Target, Immunity protein 22 from Selenomonas ruminantium: MEKSFVSIWAGNVEDEDSFYAYTRIEFDDDDNYVCAFAKDFQIDQDDIDEDFIEVYWKREKLSPVELLEGCSYYDSLKDEVGKFQDRNKTYNCFVLFYDYEYTGPVCESPSGLSYLGVFEYEK

Starting minibinder: MSYREYAIERIKDHLKEEDEIEEIRARRRRSKSGESLIFLIRVRDKNGNTRRIYFRKRLRRSQ

This is the structural model for those sequences.
Amino acid sequence: MEKSFVSIWAGNVEDEDSFYAYTRIEFDDDDNYVCAFAKDFQIDQDDIDEDFIEVYWKREKLSPVELLEGCSYYDSLKDEVGKFQDRNKTYNCFVLFYDYEYTGPVCESPSGLSYLGVFEYEK
Amino acid sequence: MSYREYAIERIKDHLKEEDEIEEIRARRRRSKSGESLIFLIRVRDKNGNTRRIYFRKRLRRSQ
Repeated sequence: MEKSFVSIWAGNVEDEDSFYAYTRIEFDDDDNYVCAFAKDFQIDQDDIDEDFIEVYWKREKLSPVELLEGCSYYDSLKDEVGKFQDRNKTYNCFVLFYDYEYTGPVCESPSGLSYLGVFEYEK
Repeated sequence: MSYREYAIERIKDHLKEEDEIEEIRARRRRSKSGESLIFLIRVRDKNGNTRRIYFRKRLRRSQ
């Protein structure tokens, strides 16, 4: 049995190219993230042993559980994400940061992404 | 092992049965801590929706 955590952000970003530009992962000479998403959420390389990030965009807005179906580890995550209190909110994009527990600000970014939480999953 | 083979092995647990890998891109990067390959993998599911996976492979450390 192998348990880990994934940190999830969700949002409504109308333009697919803008979403993927916002979430494009780059690094500077000191191995710090150079990424608009990471900057907005103050993600620091010192907190990360291994970076593994999945990003996903759709035209359709869906509940978190429905949107999660397009992502990795859906069967392991659906119940934990399904406990998410505001099931009336819908989103068209996710950022999943695997094996990482986010502890930064929970505010909405300028680009419309919001931190949903950290969720346990089994590998 | 080629970078392509490495990338496929690295992400195989993140792939669903009918997923197709559309693109594997790797960029070499040198920093104070050493050299790395930065991977971008684009994946298409059975419904035609795409997603992207990013990760890093360290090649060697600075001395």

All structures here are computed, and every effect on binding is a prediction drawn from the modelled interface, not a measurement.

## Mutant 1

The binder's Tyr54, in strand 3, lies against target Ile25 and pairs backbones with target Ile53. In the Tyr54→Trp variant, predicted binding is about as strong as in the starting design. Tryptophan keeps both contacts and reaches target Arg24, while binder Thr50 loses a hydrogen bond to target Tyr20. Either ring seems adequate, and the starting design remains the current lead.

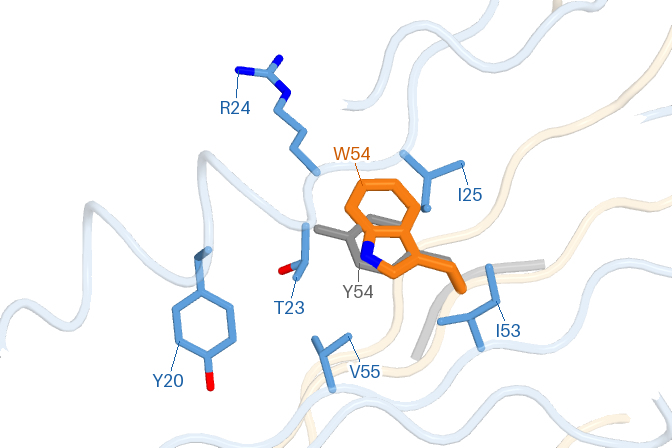
Tyr54→Trp near target Arg24, Ile25 and Ile53, with the old side chain gray, the new one orange and target residues blue. Dashes in these pictures mark polar contacts in a single prediction; a bond that most other predictions lack is treated as absent in the text.

## Mutant 2

The mutations are Lys16→Trp, Arg29→Lys, Arg51→Tyr and Ile53→Glu. Loop residue Lys16 hydrogen-bonds to target Glu69, and Arg29 in strand 1 to target Phe27. In strand 3, Arg51 forms a salt bridge with target Glu54, and Ile53 touches target Phe52 and Glu54.

Relative to the current lead, predicted binding deteriorates sharply, and the complex cannot be modelled reliably. Removing a positive charge and adding a negative one beside target Glu54 may be responsible, though neither mutation is isolated.

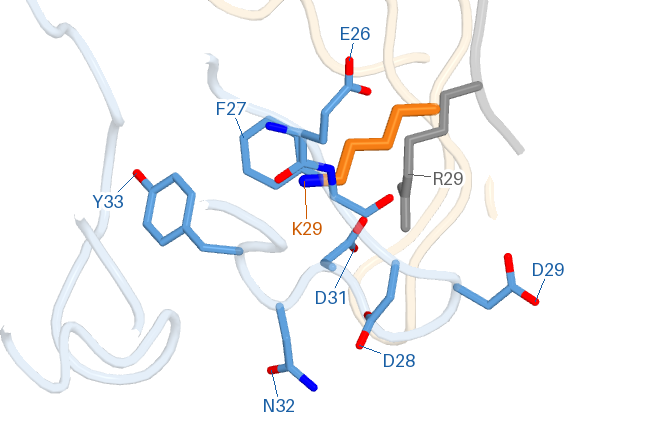
Arg29→Lys near target Phe27, Asp29 and Asp31, with the variant laid onto the earlier design's pose.

## Mutant 3

Arg58, in binder strand 3, forms a salt bridge with target Asp31. The Arg58→Phe form is predicted to grip the target about as tightly. The ring only grazes target Asp49, so the lost bridge appears dispensable. The current lead stands.

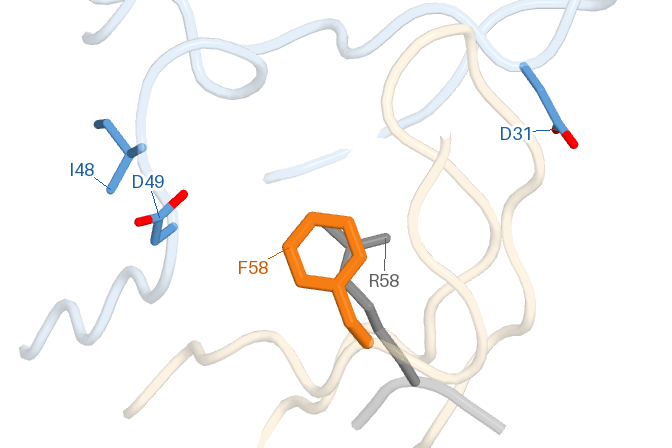
Arg58→Phe near target Asp31, Ile48 and Asp49.

## Mutant 4

This mutant combines Arg10→Lys in helix 1, Lys32→Ala in a loop, Ile38→Leu in strand 2 and Arg56→Val in strand 3. Ile38 touches target Phe27. The others form salt bridges with the target: Arg10 with Glu50, Lys32 with Asp30, and Arg56 with Asp31 and Asp51.

The set is predicted to be affinity-neutral and is not kept. Those bridges disappear, but Leu38 adds target Ile25, and Val56 meets target Tyr33 and Asp49. New packing may offset the lost charge pairs.

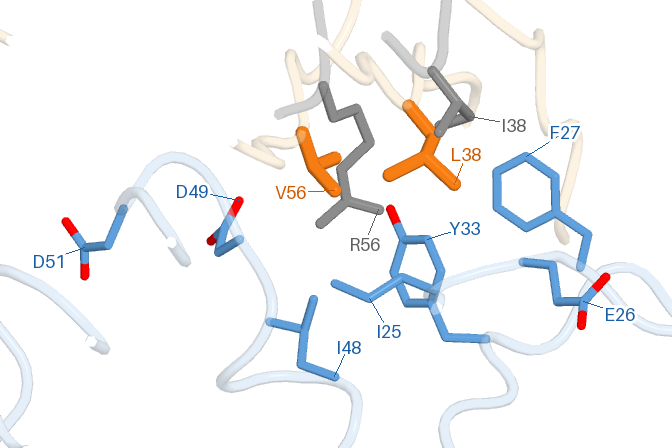
Arg56→Val and Ile38→Leu near target Ile25, Phe27, Tyr33 and Asp49.

## Mutant 5

The mutations are His14→Phe, Ser33→Arg, Arg56→Tyr and Arg58→Phe. His14, in helix 1, sits among target Phe52, Ser72, Tyr73 and Tyr98. Loop residue Ser33 brushes target Asp31, with which Arg56 and Arg58 both form salt bridges.

In this variant, predicted binding is stronger, and it becomes the current lead with all four mutations. Phe14 keeps the same neighbors, losing a side-chain hydrogen bond to target Ser72. Arg33 pairs with target Asp46, Tyr56 spreads across target Phe27, Ile48, Asp49 and Glu50, and Phe58 contacts target Glu50. Broader aromatic packing probably helps, but the credit cannot be divided, and Arg58→Phe alone was neutral.

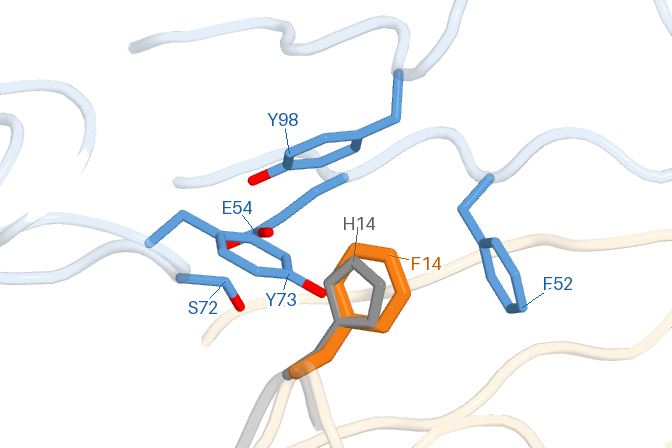
His14→Phe among target Phe52, Ser72, Tyr73 and Tyr98.

## Mutant 6

Binder Arg51 lies along target Glu54 and Tyr56, with a salt bridge to Glu54 and a hydrogen bond to target Ser72. With Arg51→Leu, predicted binding deteriorates relative to the current lead. Leucine preserves the packing but neither polar bond, and binder Arg10 and Phe14 lose touch with target Phe52. Arginine's charged tip seems to anchor this region in a way that hydrocarbon cannot.

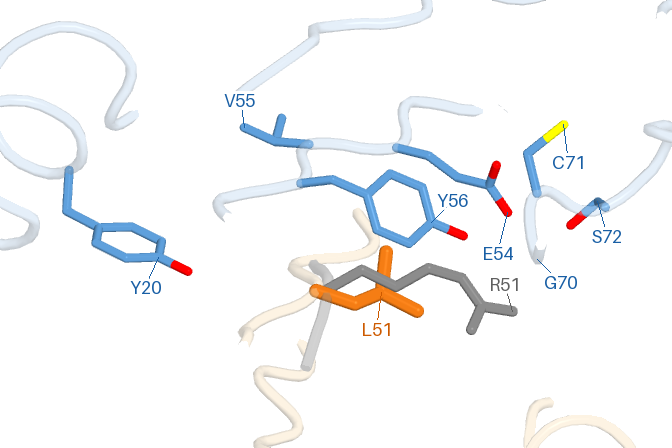
Arg51→Leu near target Glu54, Tyr56 and Ser72.

## Mutant 7

Here Asp13→Phe and Ser31→Ala accompany Arg51→His and Arg52→Tyr. Asp13 in helix 1 grazes target Tyr73, and Ser31 in strand 1 has no stable partner. Arg51 bridges to target Glu54, while its strand neighbor Arg52 touches target Tyr20 and Val55.

This form is predicted to grip the target far less tightly. Tyr52 keeps its contacts, and His51 hydrogen-bonds to target Glu54, but the salt bridge is gone, as is binder Arg33's bridge to target Asp46. A shorter, mostly neutral residue at 51 is a plausible contributor.

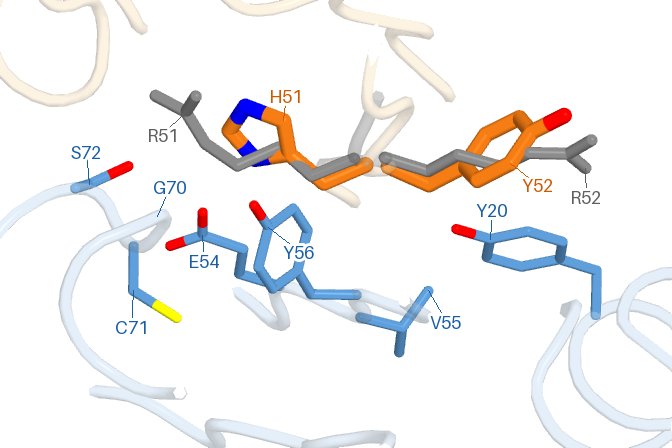
Arg51→His and Arg52→Tyr near target Tyr20, Glu54, Val55 and Tyr56.

## Mutant 8

The mutations are Ile11→Leu, Asp13→Gln, Arg29→Gln and Phe58→Tyr. In helix 1, Ile11 and Asp13 lightly touch target Phe52 and Tyr73, respectively. Arg29 contacts target Phe27 and Gln45, and Phe58 rests on target Glu50.

The combination is predicted to be affinity-neutral and is set aside. Leu11 settles against target Phe52 and Tyr58 hydrogen-bonds to the backbone of target Ile48, while Gln29 gives up target Gln45. Small gains and losses may cancel.

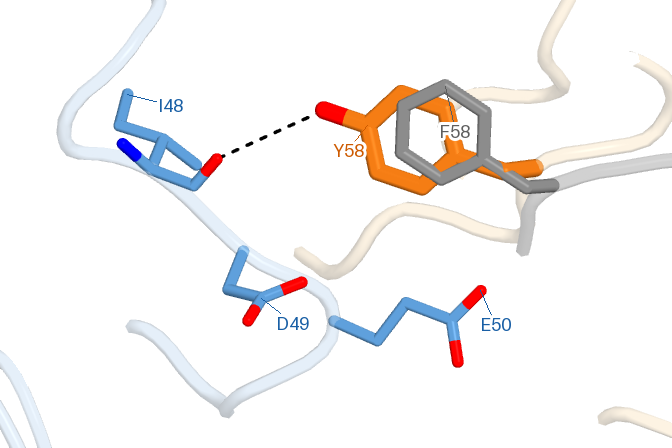
Phe58→Tyr near target Ile48, Asp49 and Glu50.

## Mutant 9

Binder Phe14 nestles among target Phe52, Ser72, Tyr73 and Tyr98. In the Phe14→Ile variant, modelled binding is weaker than in the current lead. Isoleucine retains the backbone hydrogen bond to Ser72 but no longer packs against that residue or Tyr98. Hydrophobicity alone seems insufficient, and a flat ring probably fills this aromatic pocket better.

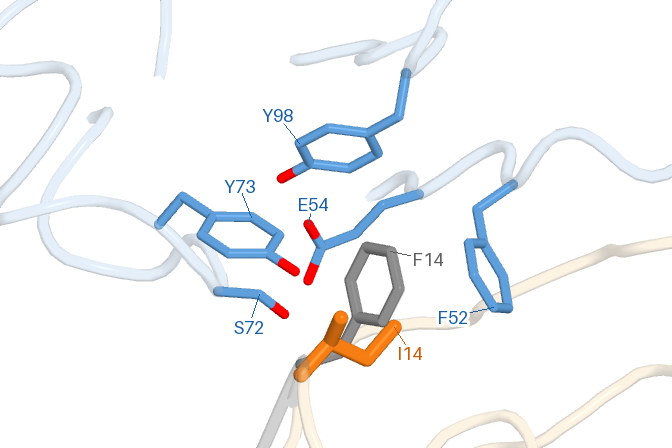
Phe14→Ile among target Phe52, Ser72, Tyr73 and Tyr98.

## Mutant 10

This mutant carries Ile11→Thr, Phe14→Arg, Lys16→Pro and Arg61→Lys. Ile11 grazes target Phe52, and Phe14 fills the aromatic pocket. Lys16 hydrogen-bonds to the backbone of target Glu69 and Gly70, and Arg61 in strand 3 bridges to target Asp49 and Glu50.

Predicted binding deteriorates greatly. Arg14 misses target Tyr98, Pro16 cannot donate hydrogen bonds, and Lys61 finds no lasting partner. Any of these losses could contribute.

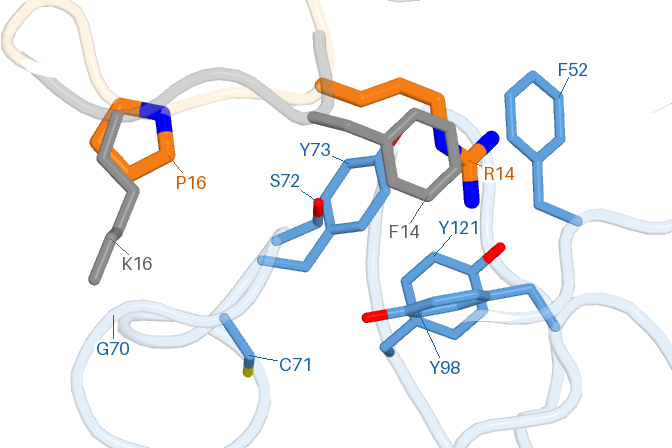
Phe14→Arg and Lys16→Pro near target Phe52, Gly70, Tyr73 and Tyr98.

## Mutant 11

The mutations are Asp13→Lys, Arg30→Tyr, Asp45→Leu and Phe55→Tyr. Asp13 skims target Tyr73, Arg30 in strand 1 makes a backbone hydrogen bond to target Asp31, and Asp45 in strand 2 has no regular partner. Phe55, in strand 3, lies against target Phe52.

This form is expected to grip the target much less tightly. Yet Tyr55 adds a hydrogen bond to target Glu50, and Leu45 reaches target Tyr56. Binder Tyr56 loses target Ile48 and some hydrogen bonds vanish elsewhere, but the contacts do not explain so large a drop.

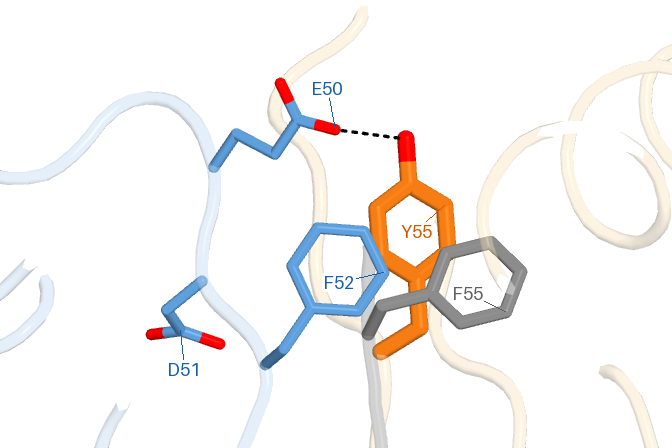
Phe55→Tyr near target Glu50, Asp51 and Phe52.

## Mutant 12

Binder Arg30 hydrogen-bonds through its backbone to target Asp31. Arg30→Met is predicted to be an affinity-neutral change. Methionine makes only glancing contact with Asp31, suggesting that this position contributes little. The current lead is unchanged.

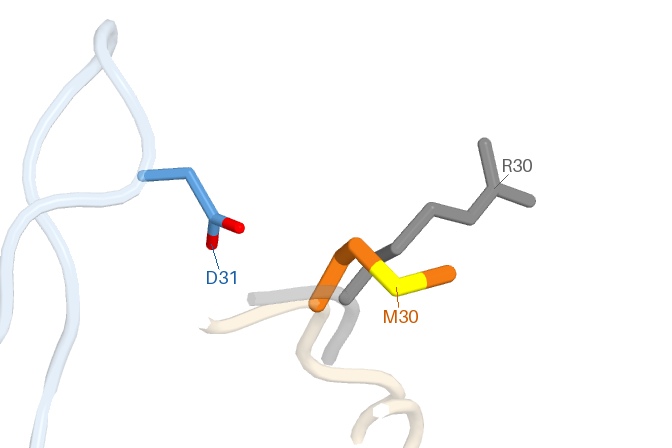
Arg30→Met beside target Asp31.

## Mutant 13

Ser36, in binder strand 2, has no persistent contact with the target. In the Ser36→Phe variant, predicted binding is stronger than in the current lead. The new ring rests against target Phe27, apparently covering nonpolar surface that serine could not reach. The gain comes despite lost hydrogen bonds from binder Lys16 to target Gly70 and binder Arg29 to target Gln45. This mutant becomes the current lead.

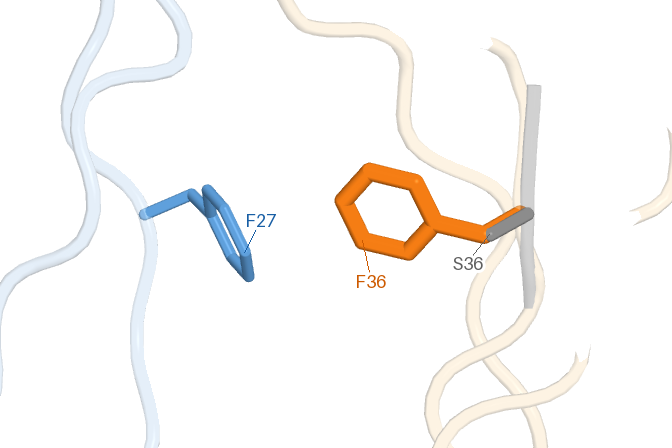
Ser36→Phe beside target Phe27.

## Mutant 14

The mutations are Phe14→His, Arg29→Gln, Asn49→Leu and Arg61→Trp. Phe14 occupies the aromatic pocket, Arg29 touches target Phe27, Asn49 in strand 3 touches target Tyr56, and Arg61 pairs with target Asp49 and Glu50.

Relative to the current lead, computed binding deteriorates. His14 keeps the pocket contacts and Gln29 adds target Tyr33, but Leu49 loosens from target Tyr56 and Trp61 has no stable partner. Lost salt bridges or a more polar ring in the pocket could be the cause.

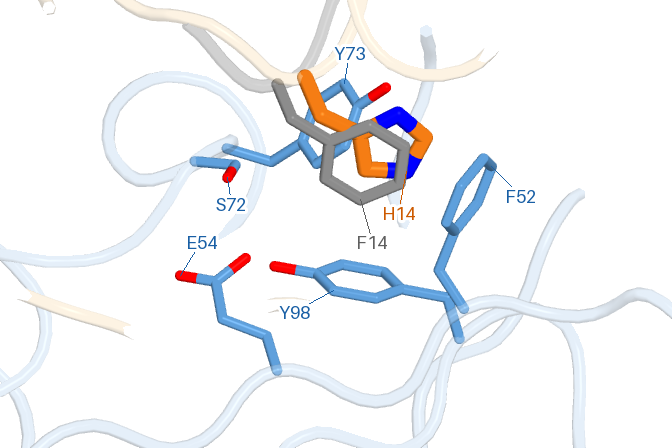
Phe14→His among target Phe52, Ser72, Tyr73 and Tyr98.

## Mutant 15

Binder Arg52 touches target Tyr20 and Val55 and pairs backbones with Val55. The Arg52→Leu form is predicted to grip the target about as tightly, and is not adopted. Every contact survives, so this position seems to need backbone pairing and some nonpolar bulk, with charge optional.

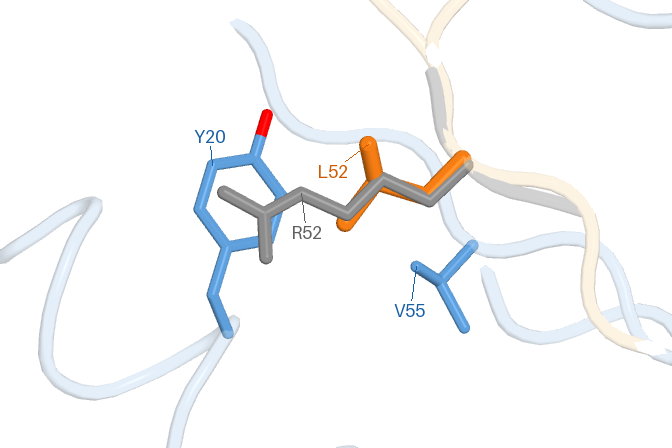
Arg52→Leu near target Tyr20 and Val55.

## Mutant 16

Tyr54→Trp is now made in the current lead, where Tyr54 still contacts target Ile25 and Ile53. The change is predicted to be affinity-neutral and is not kept. Tryptophan again adds target Arg24, an extra contact that appears to be worth little.

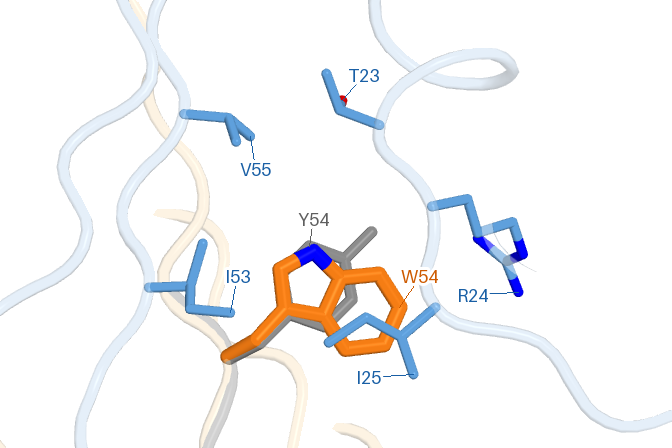
Tyr54→Trp near target Arg24, Ile25 and Ile53.

## Mutant 17

This mutant combines Arg27→Glu, Asn49→Val, Tyr54→Trp and Phe58→Arg. Arg27 in strand 1 grazes target Glu26, while Asn49, Tyr54 and Phe58 lie against target Tyr56, Ile25 and Glu50, respectively.

In this variant, predicted binding is weaker than in the current lead. Glu27 and Val49 make no lasting contact, Trp54 trades target Ile25 for Arg24, and Arg58 keeps only its backbone hydrogen bond to target Glu50. Thinner packing may be responsible, along with an acid placed near an acidic surface.

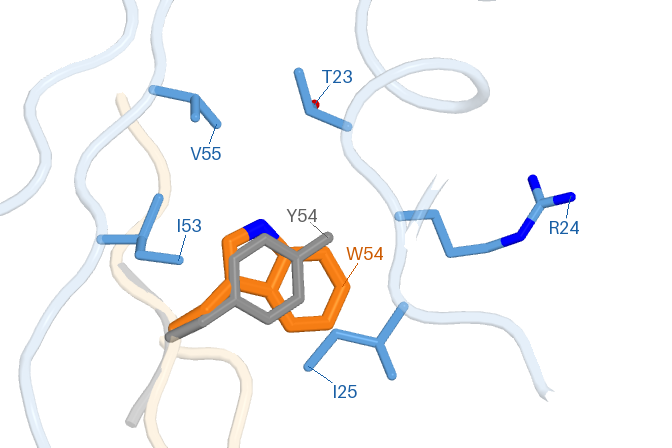
Tyr54→Trp near target Thr23, Arg24, Ile25 and Ile53.

## Mutant 18

The mutations are Arg30→Lys, Phe36→Leu, Asn49→Ala and Arg52→Leu. Arg30 brushes target Asp31, Phe36 covers target Phe27, Asn49 touches target Tyr56, and Arg52 meets target Tyr20 and Val55.

Predicted binding deteriorates relative to the current lead. All four positions keep their partners, though binder Arg33 loses its hydrogen bond to target Ile48 and binder Phe58 its packing with target Glu50. Since Arg52→Leu alone was neutral and position 30 tolerated methionine, the smaller side chains at 36 and 49 are the likelier causes.

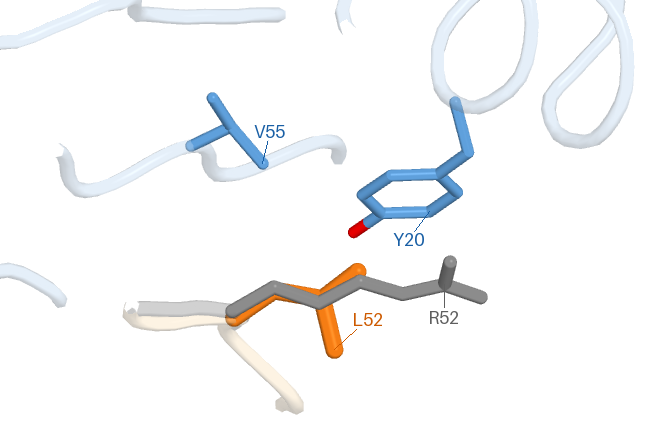
Arg52→Leu beside target Tyr20 and Val55.

## Mutant 19

Here Ile11→Met and Lys16→Val join Asn49→Lys and Arg51→Ile. Ile11 touches target Phe52, Lys16 hydrogen-bonds to target Glu69, Asn49 rests on target Tyr56, and Arg51 bonds to target Glu54 and Ser72.

This form is predicted to grip the target far less tightly, with no dependable binding geometry to inspect. Losing Arg51 probably contributes, as in mutant 6, though the other mutations may add to the damage.

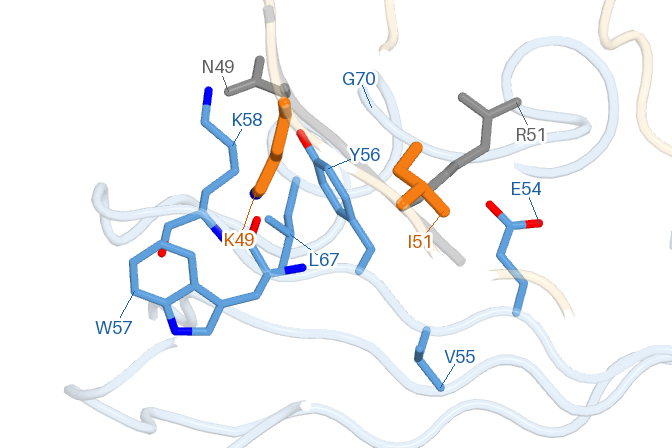
Arg51→Ile and Asn49→Lys near target Glu54, Tyr56 and Lys58, with the variant laid onto the earlier design's pose.

## What the predictions favor

The best design overall is mutant 13, carrying His14→Phe, Ser33→Arg, Ser36→Phe, Arg56→Tyr and Arg58→Phe. Its interface is modelled with confidence, and it is predicted to bind more strongly than the starting design.

Final sequence: MSYREYAIERIKDFLKEEDEIEEIRARRRRSKRGEFLIFLIRVRDKNGNTRRIYFYKFLRRSQ

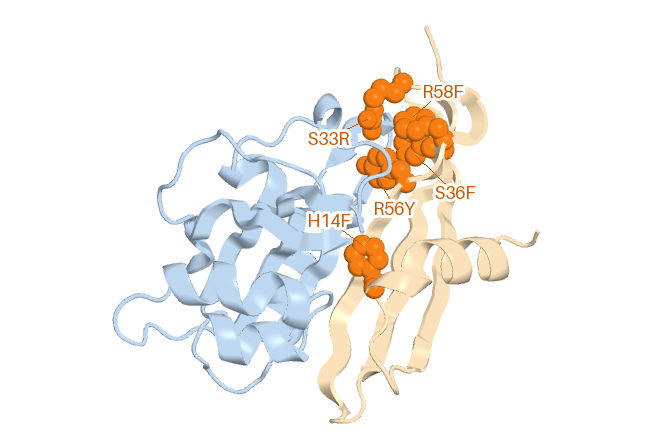
The whole final complex, with the target pale blue, the binder pale orange and side chains that differ from the start shown as orange spheres.

The predictions favor a binder strand paired with the target's, through binder positions 52 and 54 and target Val55 and Ile53. Side chains there have some freedom: arginine or leucine at 52, tyrosine or tryptophan at 54. Between and beside them, binder Ile53 and Phe55 cover target Phe52.

Aromatic rings are favored on either side of this pairing. Binder Phe14 fills the pocket of target Phe52, Tyr73 and Tyr98, and binder Phe36 covers target Phe27. Single mutations support both. Binder Tyr56 also spans target Phe27 and Ile48, though its benefit is never isolated.

Positive charge matters selectively. Arginine at binder position 51, facing target Glu54 and Ser72, is the clearest preference, since every mutant lacking it fares worse. Binder Lys16 and Arg61 also look worth keeping, on the weaker evidence of combined mutations, whereas the arginines at 30, 52 and 58 can each be replaced.

The predictions argue against removing the charge at 51, replacing the ring at 14 with a non-aromatic side chain, or shrinking 36. More tentatively, they disfavor new acids facing target Glu26 or Glu54.